# A nanobody against ribonuclease P protein

The target is the ribonuclease P protein component from Psychroflexus.

Target sequence: MAKQTIYKTERLKSRKAIDRLFSQRQFNKAFPLKLQYEITTNTHHQFAVVVPKRLHKHAVDRNKIKRQIREAFRLQKHELQQKVHFNMMFIYTSPQQLQFEQIFKAVKRHISFLNQLKS

Starting nanobody, numbered sequentially rather than by an antibody scheme: QVQLVETGGGLVQPGGSLKLSCAASGSTSYINQIGWYRQAPGKQRELVATMYRDGFTMSEDSVKGRFTISRDNAKNTVYLQMNSLKPEDTAVYYCNADDVRDIFADYWGQGTQVTVSS

Backbone model:
Amino acid sequence: MAKQTIYKTERLKSRKAIDRLFSQRQFNKAFPLKLQYEITTNTHHQFAVVVPKRLHKHAVDRNKIKRQIREAFRLQKHELQQKVHFNMMFIYTSPQQLQFEQIFKAVKRHISFLNQLKS
Amino acid sequence: QVQLVETGGGLVQPGGSLKLSCAASGSTSYINQIGWYRQAPGKQRELVATMYRDGFTMSEDSVKGRFTISRDNAKNTVYLQMNSLKPEDTAVYYCNADDVRDIFADYWGQGTQVTVSS
Repeated sequence: MAKQTIYKTERLKSRKAIDRLFSQRQFNKAFPLKLQYEITTNTHHQFAVVVPKRLHKHAVDRNKIKRQIREAFRLQKHELQQKVHFNMMFIYTSPQQLQFEQIFKAVKRHISFLNQLKS
Repeated sequence: QVQLVETGGGLVQPGGSLKLSCAASGSTSYINQIGWYRQAPGKQRELVATMYRDGFTMSEDSVKGRFTISRDNAKNTVYLQMNSLKPEDTAVYYCNADDVRDIFADYWGQGTQVTVSS
């Protein structure tokens, strides 16, 4: 299987975990993305992508931005080399639709940040 | 709320230096990251350097070794020391901060112009 495939088990879907990530005050910022994260005992990483309806009212626009964030992570997830596994939530915080290159660079910075965490 | 005011921009010759200041006021105790972005005419805004509460910093490869981010916590001020300036560094430089209480909080200053030309 390709190393850049997003597997079903890598999608964070637990409502409790998503709610927990939103309520904690632990995040990293790399415009236009904020990353909320937690260390887990899982055997793999999980991630979710959030594009707020209040910033982007049209579903087609939100879905486009979500696909760009997932694609940016898919292409770079192999560079995440921590020995612990994370639950991650990427949140798009810009009211503008930015270029894919900016989203790609933001994901790169978040991965670099996670790799530098002491675990 | 947080207010950010940038100062220190100006006109400088290639190879010269400038030091930018970002004074933060208001609810500054909740800032986790504060840093600098820039936007050149016709280009999209890009990160220059950012500083975390614990003093860790990250910067763009294009400015590594030339630009240094630092802070004075007593003054709630973050600095960008820019050395060996090039015409490509010409841009409006913006200070940017977050707020740990509101993940959607995104504070920007009005910007300061840096122009590098002979």

Every structure and outcome here comes from computation, with no affinity measured.

## CDR3 and the loops beside it

Our first mutant combines F104Y and D106N, and it is predicted to bind far more weakly than the starting design. In CDR3, Phe104 rests against the target's Pro52, Arg54, Ile91 and Thr93, while Asp106 only grazes target Phe31. The mutant cannot be placed on the target reliably, so we have no new contacts to inspect. An added hydroxyl may fit poorly around position 104, or the lost negative charge may matter on this basic protein.

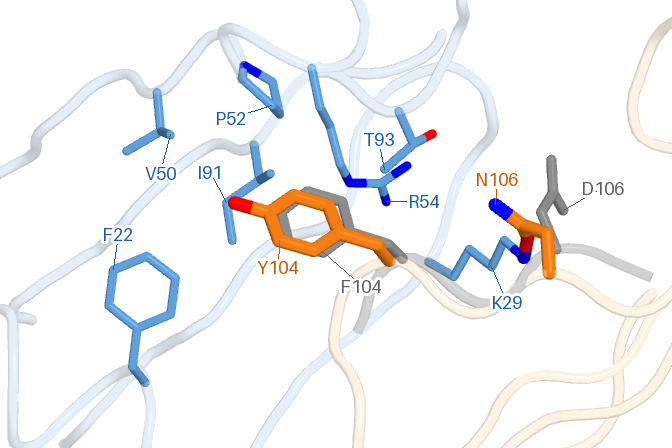
F104Y and D106N near target Lys29, Pro52, Arg54, Ile91 and Thr93, with old side chains gray, new ones orange and target residues blue. Here and below, any dashes link polar atoms that lie close in one sampled model; some don't hold up in repeat predictions, and the text doesn't count them.

Now take M58Y, in CDR2, which is predicted to diminish binding. Met58 lies against the target's Ser112, on a helix, and with tyrosine the docking becomes uncertain. Methionine can bend to fit its surroundings, which a rigid ring may be unable to do here.

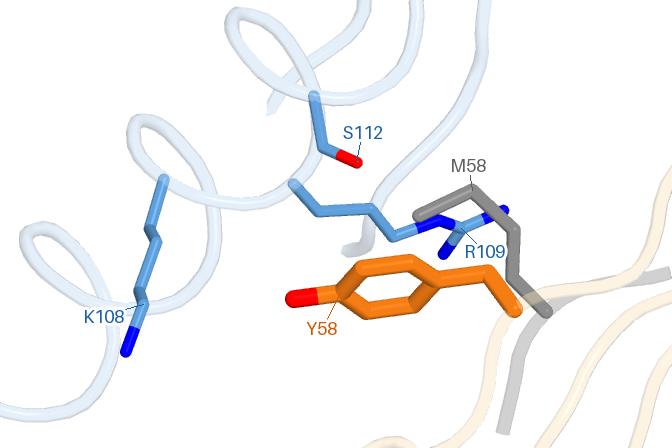
M58Y beside target Lys108, Arg109 and Ser112.

Together, Q33E and D99E are predicted to be severely damaging. Gln33, in CDR1, leans on the target's Lys29 and hydrogen-bonds to its backbone, whereas Asp99 in CDR3 hardly reaches target Phe27. No dependable complex emerges. Glutamate lacks glutamine's hydrogen-bond donor, a plausible cost, but we cannot separate the two mutations.

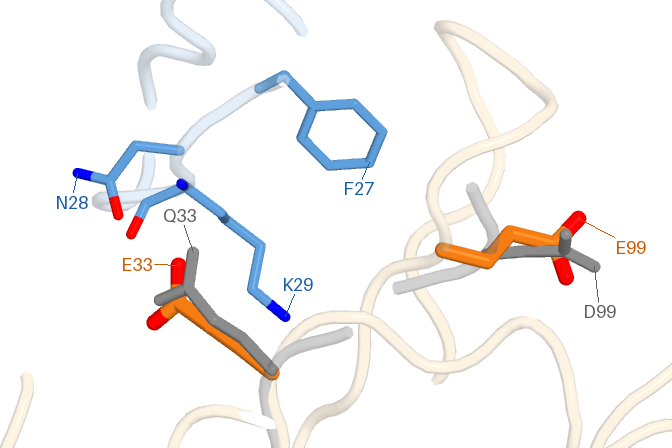
Q33E and D99E laid onto the earlier design's pose, with target Phe27, Asn28 and Lys29.

Staying in CDR1, we try N32F, and the mutant is predicted to bind more weakly. Asn32 just brushes the target's Phe27. Two aromatic rings could in principle stack, but the modelled arrangement is too uncertain to show any such pairing.

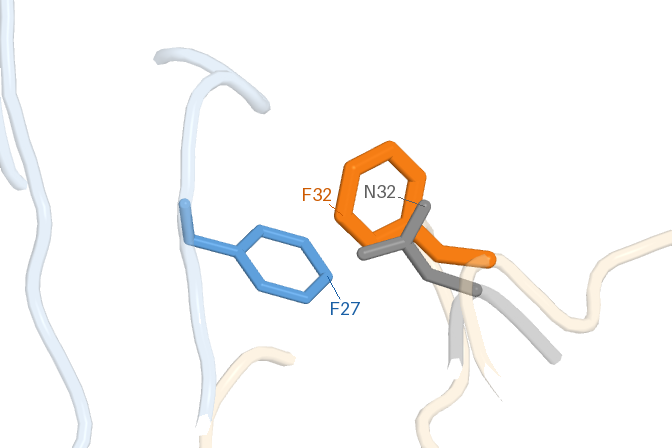
N32F next to target Phe27.

Pairing N32S with A97L is predicted to diminish binding. Both original residues are marginal contacts, Asn32 with the target's Phe27 and Ala97, in CDR3, with its Lys29. The mutant finds no convincing position on the target, and such faint contacts don't tell us why.

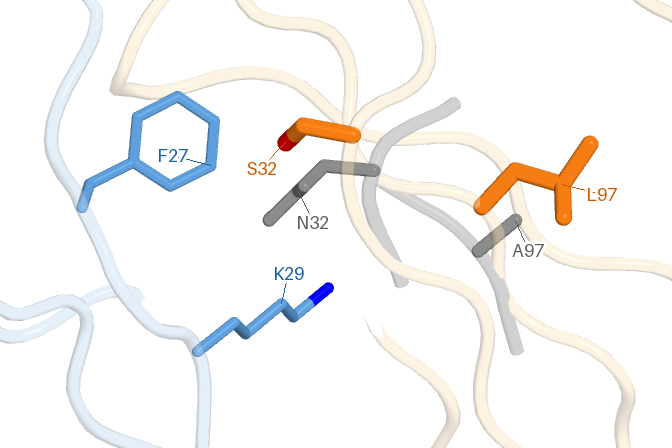
N32S and A97L with target Phe27 and Lys29.

Next come F56G and I103S, a combination predicted to be damaging. Phe56 in CDR2 sits against the target's Gln116. Ile103 in CDR3 covers target Lys34, Gln36 and Ile91, and its backbone hydrogen-bonds to Lys34. Both mutations strip away hydrophobic surface, which could be why the binding mode is now unresolved, though either might be responsible.

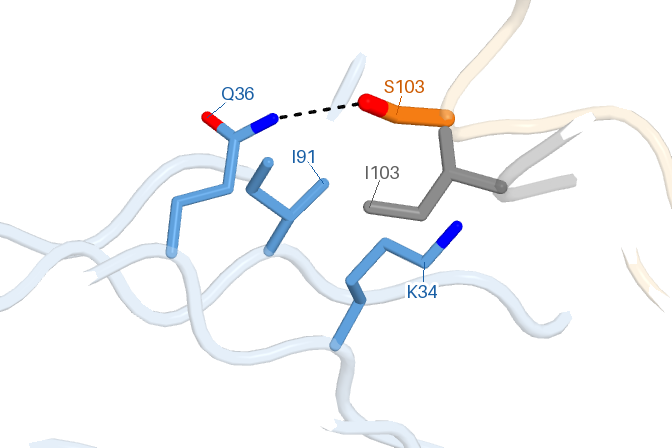
I103S facing target Lys34, Gln36 and Ile91.

With Q33H and F104E, we get a mutant predicted to bind much more weakly. It alters both Gln33, the partner of the target's Lys29 backbone, and Phe104, and it yields no trustworthy structure. Glutamate might seem a match for the target's Arg54, but it would also put a charge against target Pro52 and Ile91. Histidine may carry a cost of its own.

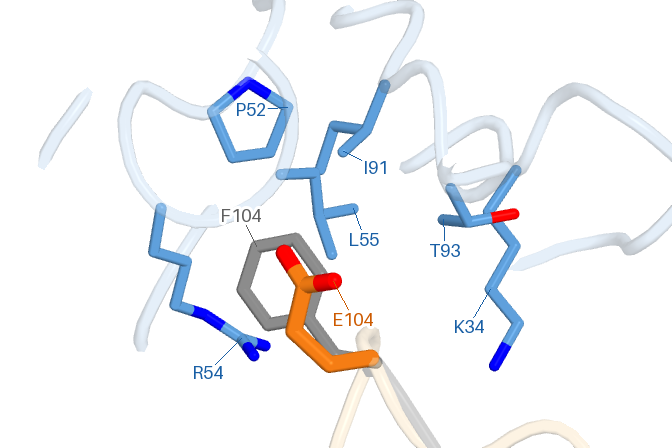
F104E laid onto the earlier design's pose, among target Pro52, Arg54, Ile91 and Thr93.

What about D99G with I103T? This pair is predicted to diminish binding, and its placement is unclear. Threonine keeps isoleucine's branching but offers less nonpolar surface to the target's Lys34, Gln36 and Ile91. Asp99 has little contact to lose, although glycine removes a charge and could loosen the loop.

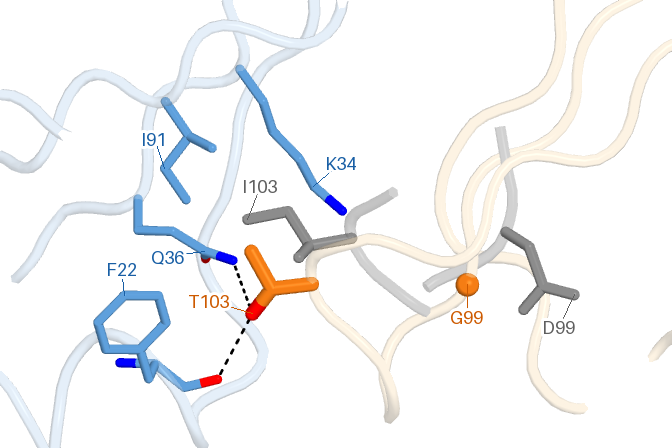
I103T and D99G with target Phe22, Lys34, Gln36 and Ile91.

The single mutation N32W is predicted to be damaging. As with phenylalanine, replacing asparagine's light touch on the target's Phe27 with a ring leaves the complex ill-defined. Extra aromatic bulk seems not to help at this position. The starting design is still the running best.

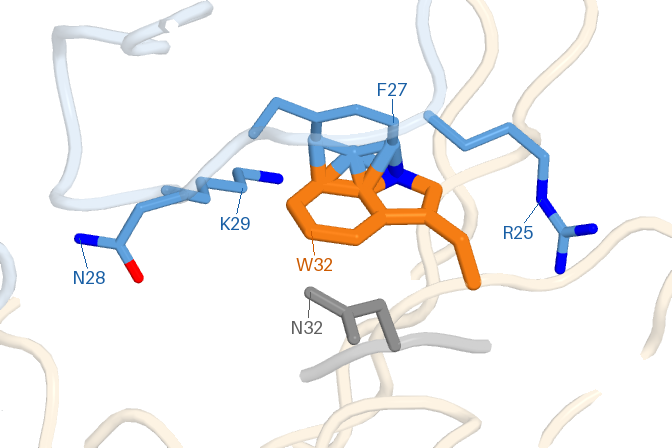
N32W near target Arg25, Phe27, Asn28 and Lys29.

## CDR2 and the target's strand and helix

We turn to Y52R, which is predicted to boost binding greatly. Tyr52 hydrogen-bonds to the target's Asn28 and presses against both that residue and target Phe113. Arginine keeps the hydrogen bond and the Phe113 contact, and adds a hydrogen bond to the backbone of target Phe27. Its long chain and several donors probably let it serve all three partners, even on a positively charged target.

The framework contacts shift too. The binder's Gln44 gains contact with target Leu98 and a hydrogen bond to the backbone of target Gln99, and its Glu60 forms a salt bridge with target Lys105. Meanwhile, the binder's Tyr37 loses its hydrogen bond to the backbone of target Phe31. We carry Y52R forward as the running best.

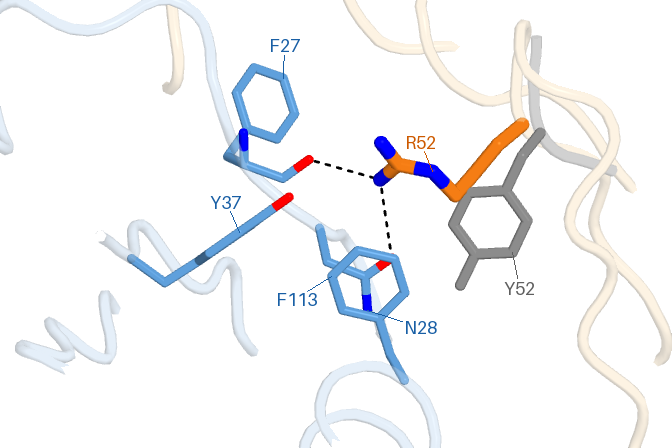
Y52R with target Phe27, Asn28, Tyr37 and Phe113.

On this background, M58Y is predicted to be highly damaging. Met58 now only skims the target's Asn28, Lys29 and Arg109, and tyrosine settles against Arg109. But the recent gains at the binder's Gln44 disappear, as does the salt bridge from Glu60 to target Lys105. The ring may win its local contact at the expense of the wider fit.

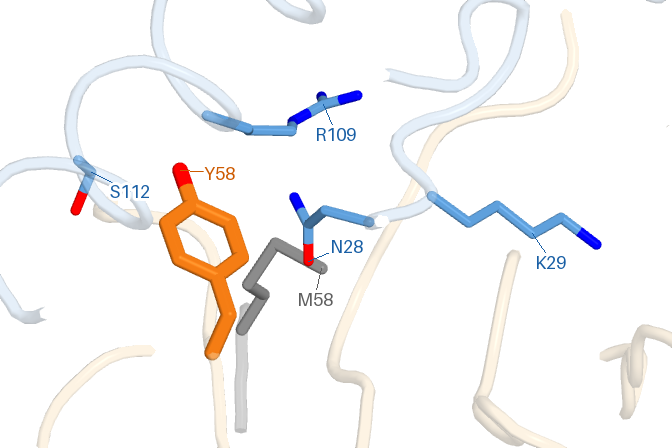
M58Y among target Asn28, Lys29, Arg109 and Ser112.

## CDR3 and the target's Arg25–Phe27 loop

Here we introduce V100I and A105I, and the mutant is predicted to bind more tightly than the running best. In the Y52R design, Val100 scarcely reaches the target's Arg25 and Phe27. Isoleucine, one carbon larger, rests on both. Position 105 keeps its backbone hydrogen bond to target Lys34. Elsewhere, the binder's Arg101 makes contact with target Arg25, and its Gln44 hydrogen-bonds to the backbone of target Gln97.

Better filling at position 100 is an appealing explanation, but neither mutation is tested alone. Both join Y52R in the new running best.

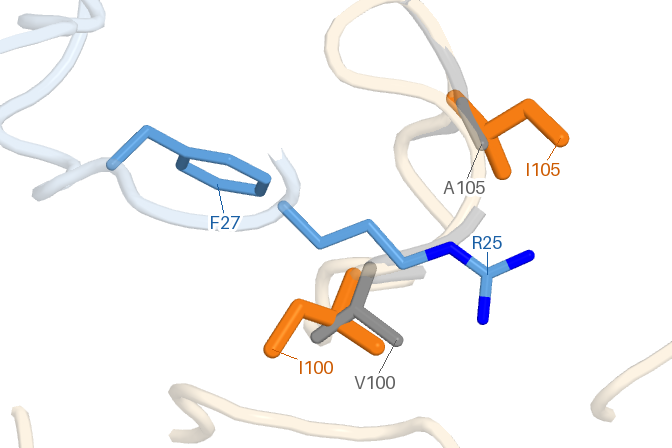
V100I and A105I, with target Arg25 and Phe27.

## CDR1 and CDR2 around the target's Asn28

Adding N32E and M58Y is predicted to diminish binding sharply. In the running best, Asn32 remains at the fringe of the target's Phe27, and Met58 lies against its Arg109. The mutant has no well-defined docking. Tyrosine at 58 has already fared poorly alone, so we learn little about the glutamate.

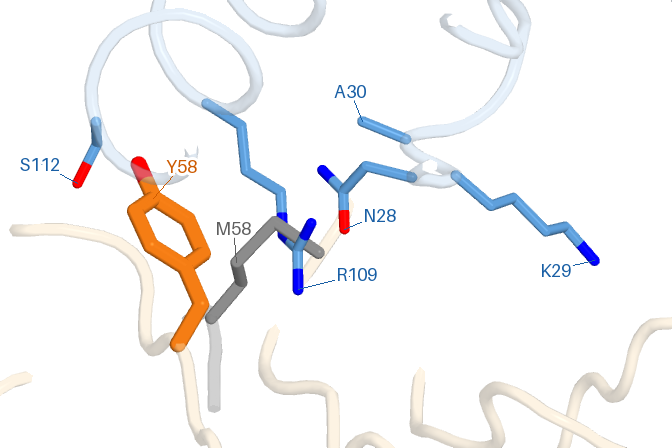
M58Y near target Asn28, Lys29, Ala30, Arg109 and Ser112.

The Q33W mutant is predicted to bind far more weakly. Tryptophan gives up glutamine's hydrogen bond to the backbone of the target's Lys29, bonds instead to the backbone of target Phe27, and spreads across Phe27, Asn28 and Lys29. The binder's Asp98 even gains a salt bridge with target Lys29, and its Ile103 reaches target Ile91.

But look at the binder's Arg52: it loses both hydrogen bonds and its contact with target Phe113. Tryptophan appears to compete for the same stretch of target, displacing interactions worth more than those it brings.

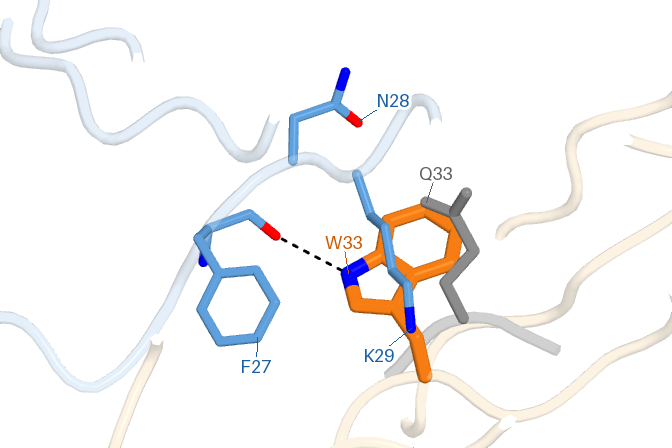
Q33W against target Phe27, Asn28 and Lys29.

Made alone in the running best, M58Y is predicted to be very damaging. Methionine and tyrosine both lie against the target's Arg109, and no contacts are gained or lost elsewhere. The contacts don't explain this result.

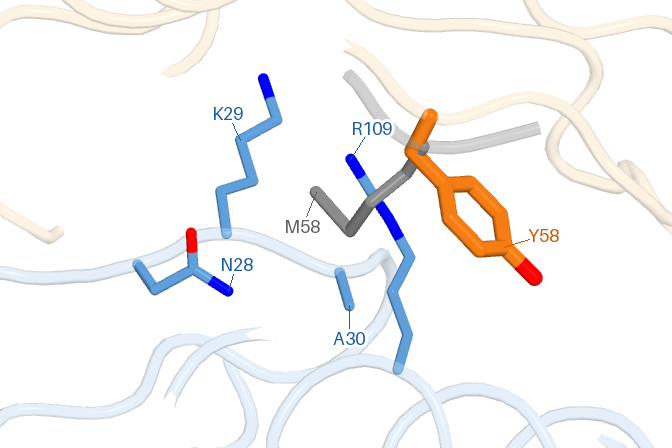
M58Y with target Asn28, Lys29, Ala30 and Arg109.

Combining M58Y with R101A gives a large predicted drop in binding. Besides changing the residue against the target's Arg109, this removes the CDR3 side chain that lies along target Arg25. The resulting pose is unreliable. Since M58Y alone is so costly, we cannot judge how much Arg101 matters.

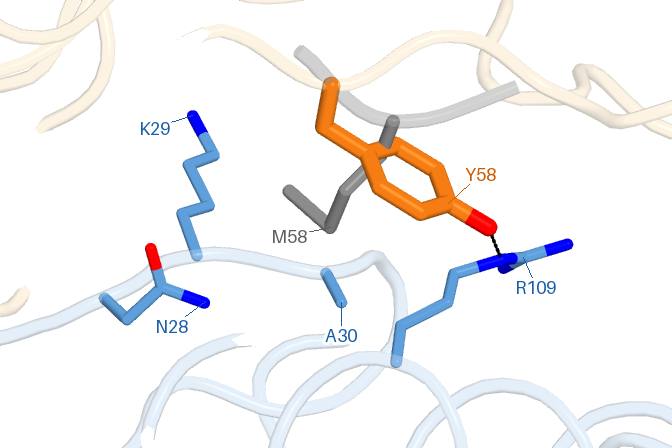
M58Y alongside target Asn28, Lys29, Ala30 and Arg109.

## CDR3 on the target's strands

Now consider I103P, which is predicted to diminish binding. In the running best, Ile103 touches the target's Phe27, Lys34 and Gln36. Proline keeps Phe27, Gln36 and the backbone hydrogen bond to Lys34, but trades packing against Lys34 for target Ile91. The binder's Phe104 also picks up target Phe22. Like serine and threonine, proline is smaller than isoleucine, so it may fill the site less well, and it could strain the loop too.

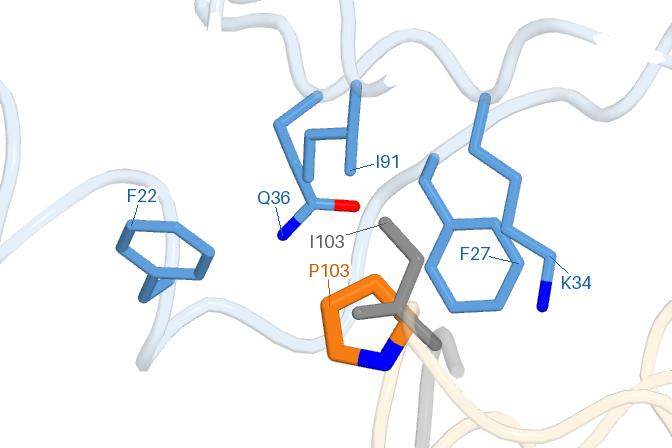
I103P among target Phe22, Phe27, Lys34, Gln36 and Ile91.

## What this target wants

The best design overall carries Y52R, V100I and A105I. Its interface is modelled with confidence, and it is predicted to bind far more tightly than the starting nanobody.

Final sequence: QVQLVETGGGLVQPGGSLKLSCAASGSTSYINQIGWYRQAPGKQRELVATMRRDGFTMSEDSVKGRFTISRDNAKNTVYLQMNSLKPEDTAVYYCNADDIRDIFIDYWGQGTQVTVSS

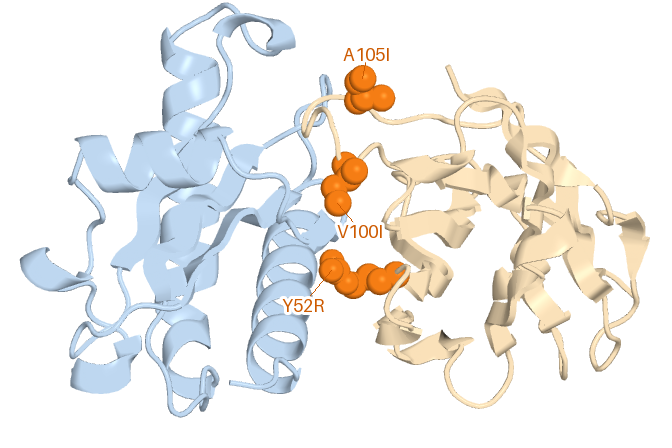
The whole final complex, with the target pale blue, the binder pale orange and the side chains that differ from the start as orange spheres.

The predictions favor hydrogen bonds to the target's Phe27–Lys29 stretch. The clearest case is arginine at binder position 52, with its long reach and multiple donors. Beside it, they favor a compact, neutral glutamine at 33, which bonds to the backbone of target Lys29 and leaves the arginine room.

In CDR3, they favor hydrophobic side chains: Ile100 on the target's Arg25 and Phe27, introduced together with Ile105; Ile103 on its Phe27, Lys34 and Gln36; and Phe104 on its Pro52, Arg54, Ile91 and Thr93. The backbones of 103 and 105 hold target Lys34, and the binder's Asp106 forms salt bridges with target Lys29 and Lys34.

Along the target's helix, the favored design places flexible Met58 against Arg109, aromatic Phe56 against Phe113 and Gln116, and acidic Glu60 against Lys105 and Arg109. The binder's framework also contributes Tyr37 and Trp108 on target Phe31, and Gln44 at the target's Gln97–Gln99 loop, though framework residues are never varied here.

The predictions argue against tyrosine at 58, large aromatics at 32, tryptophan at 33 and proline at 103. More polar residues at 103 and 104 also look unfavorable, but that evidence comes only from double mutants. Above all, they favor new contacts that leave the neighboring ones intact.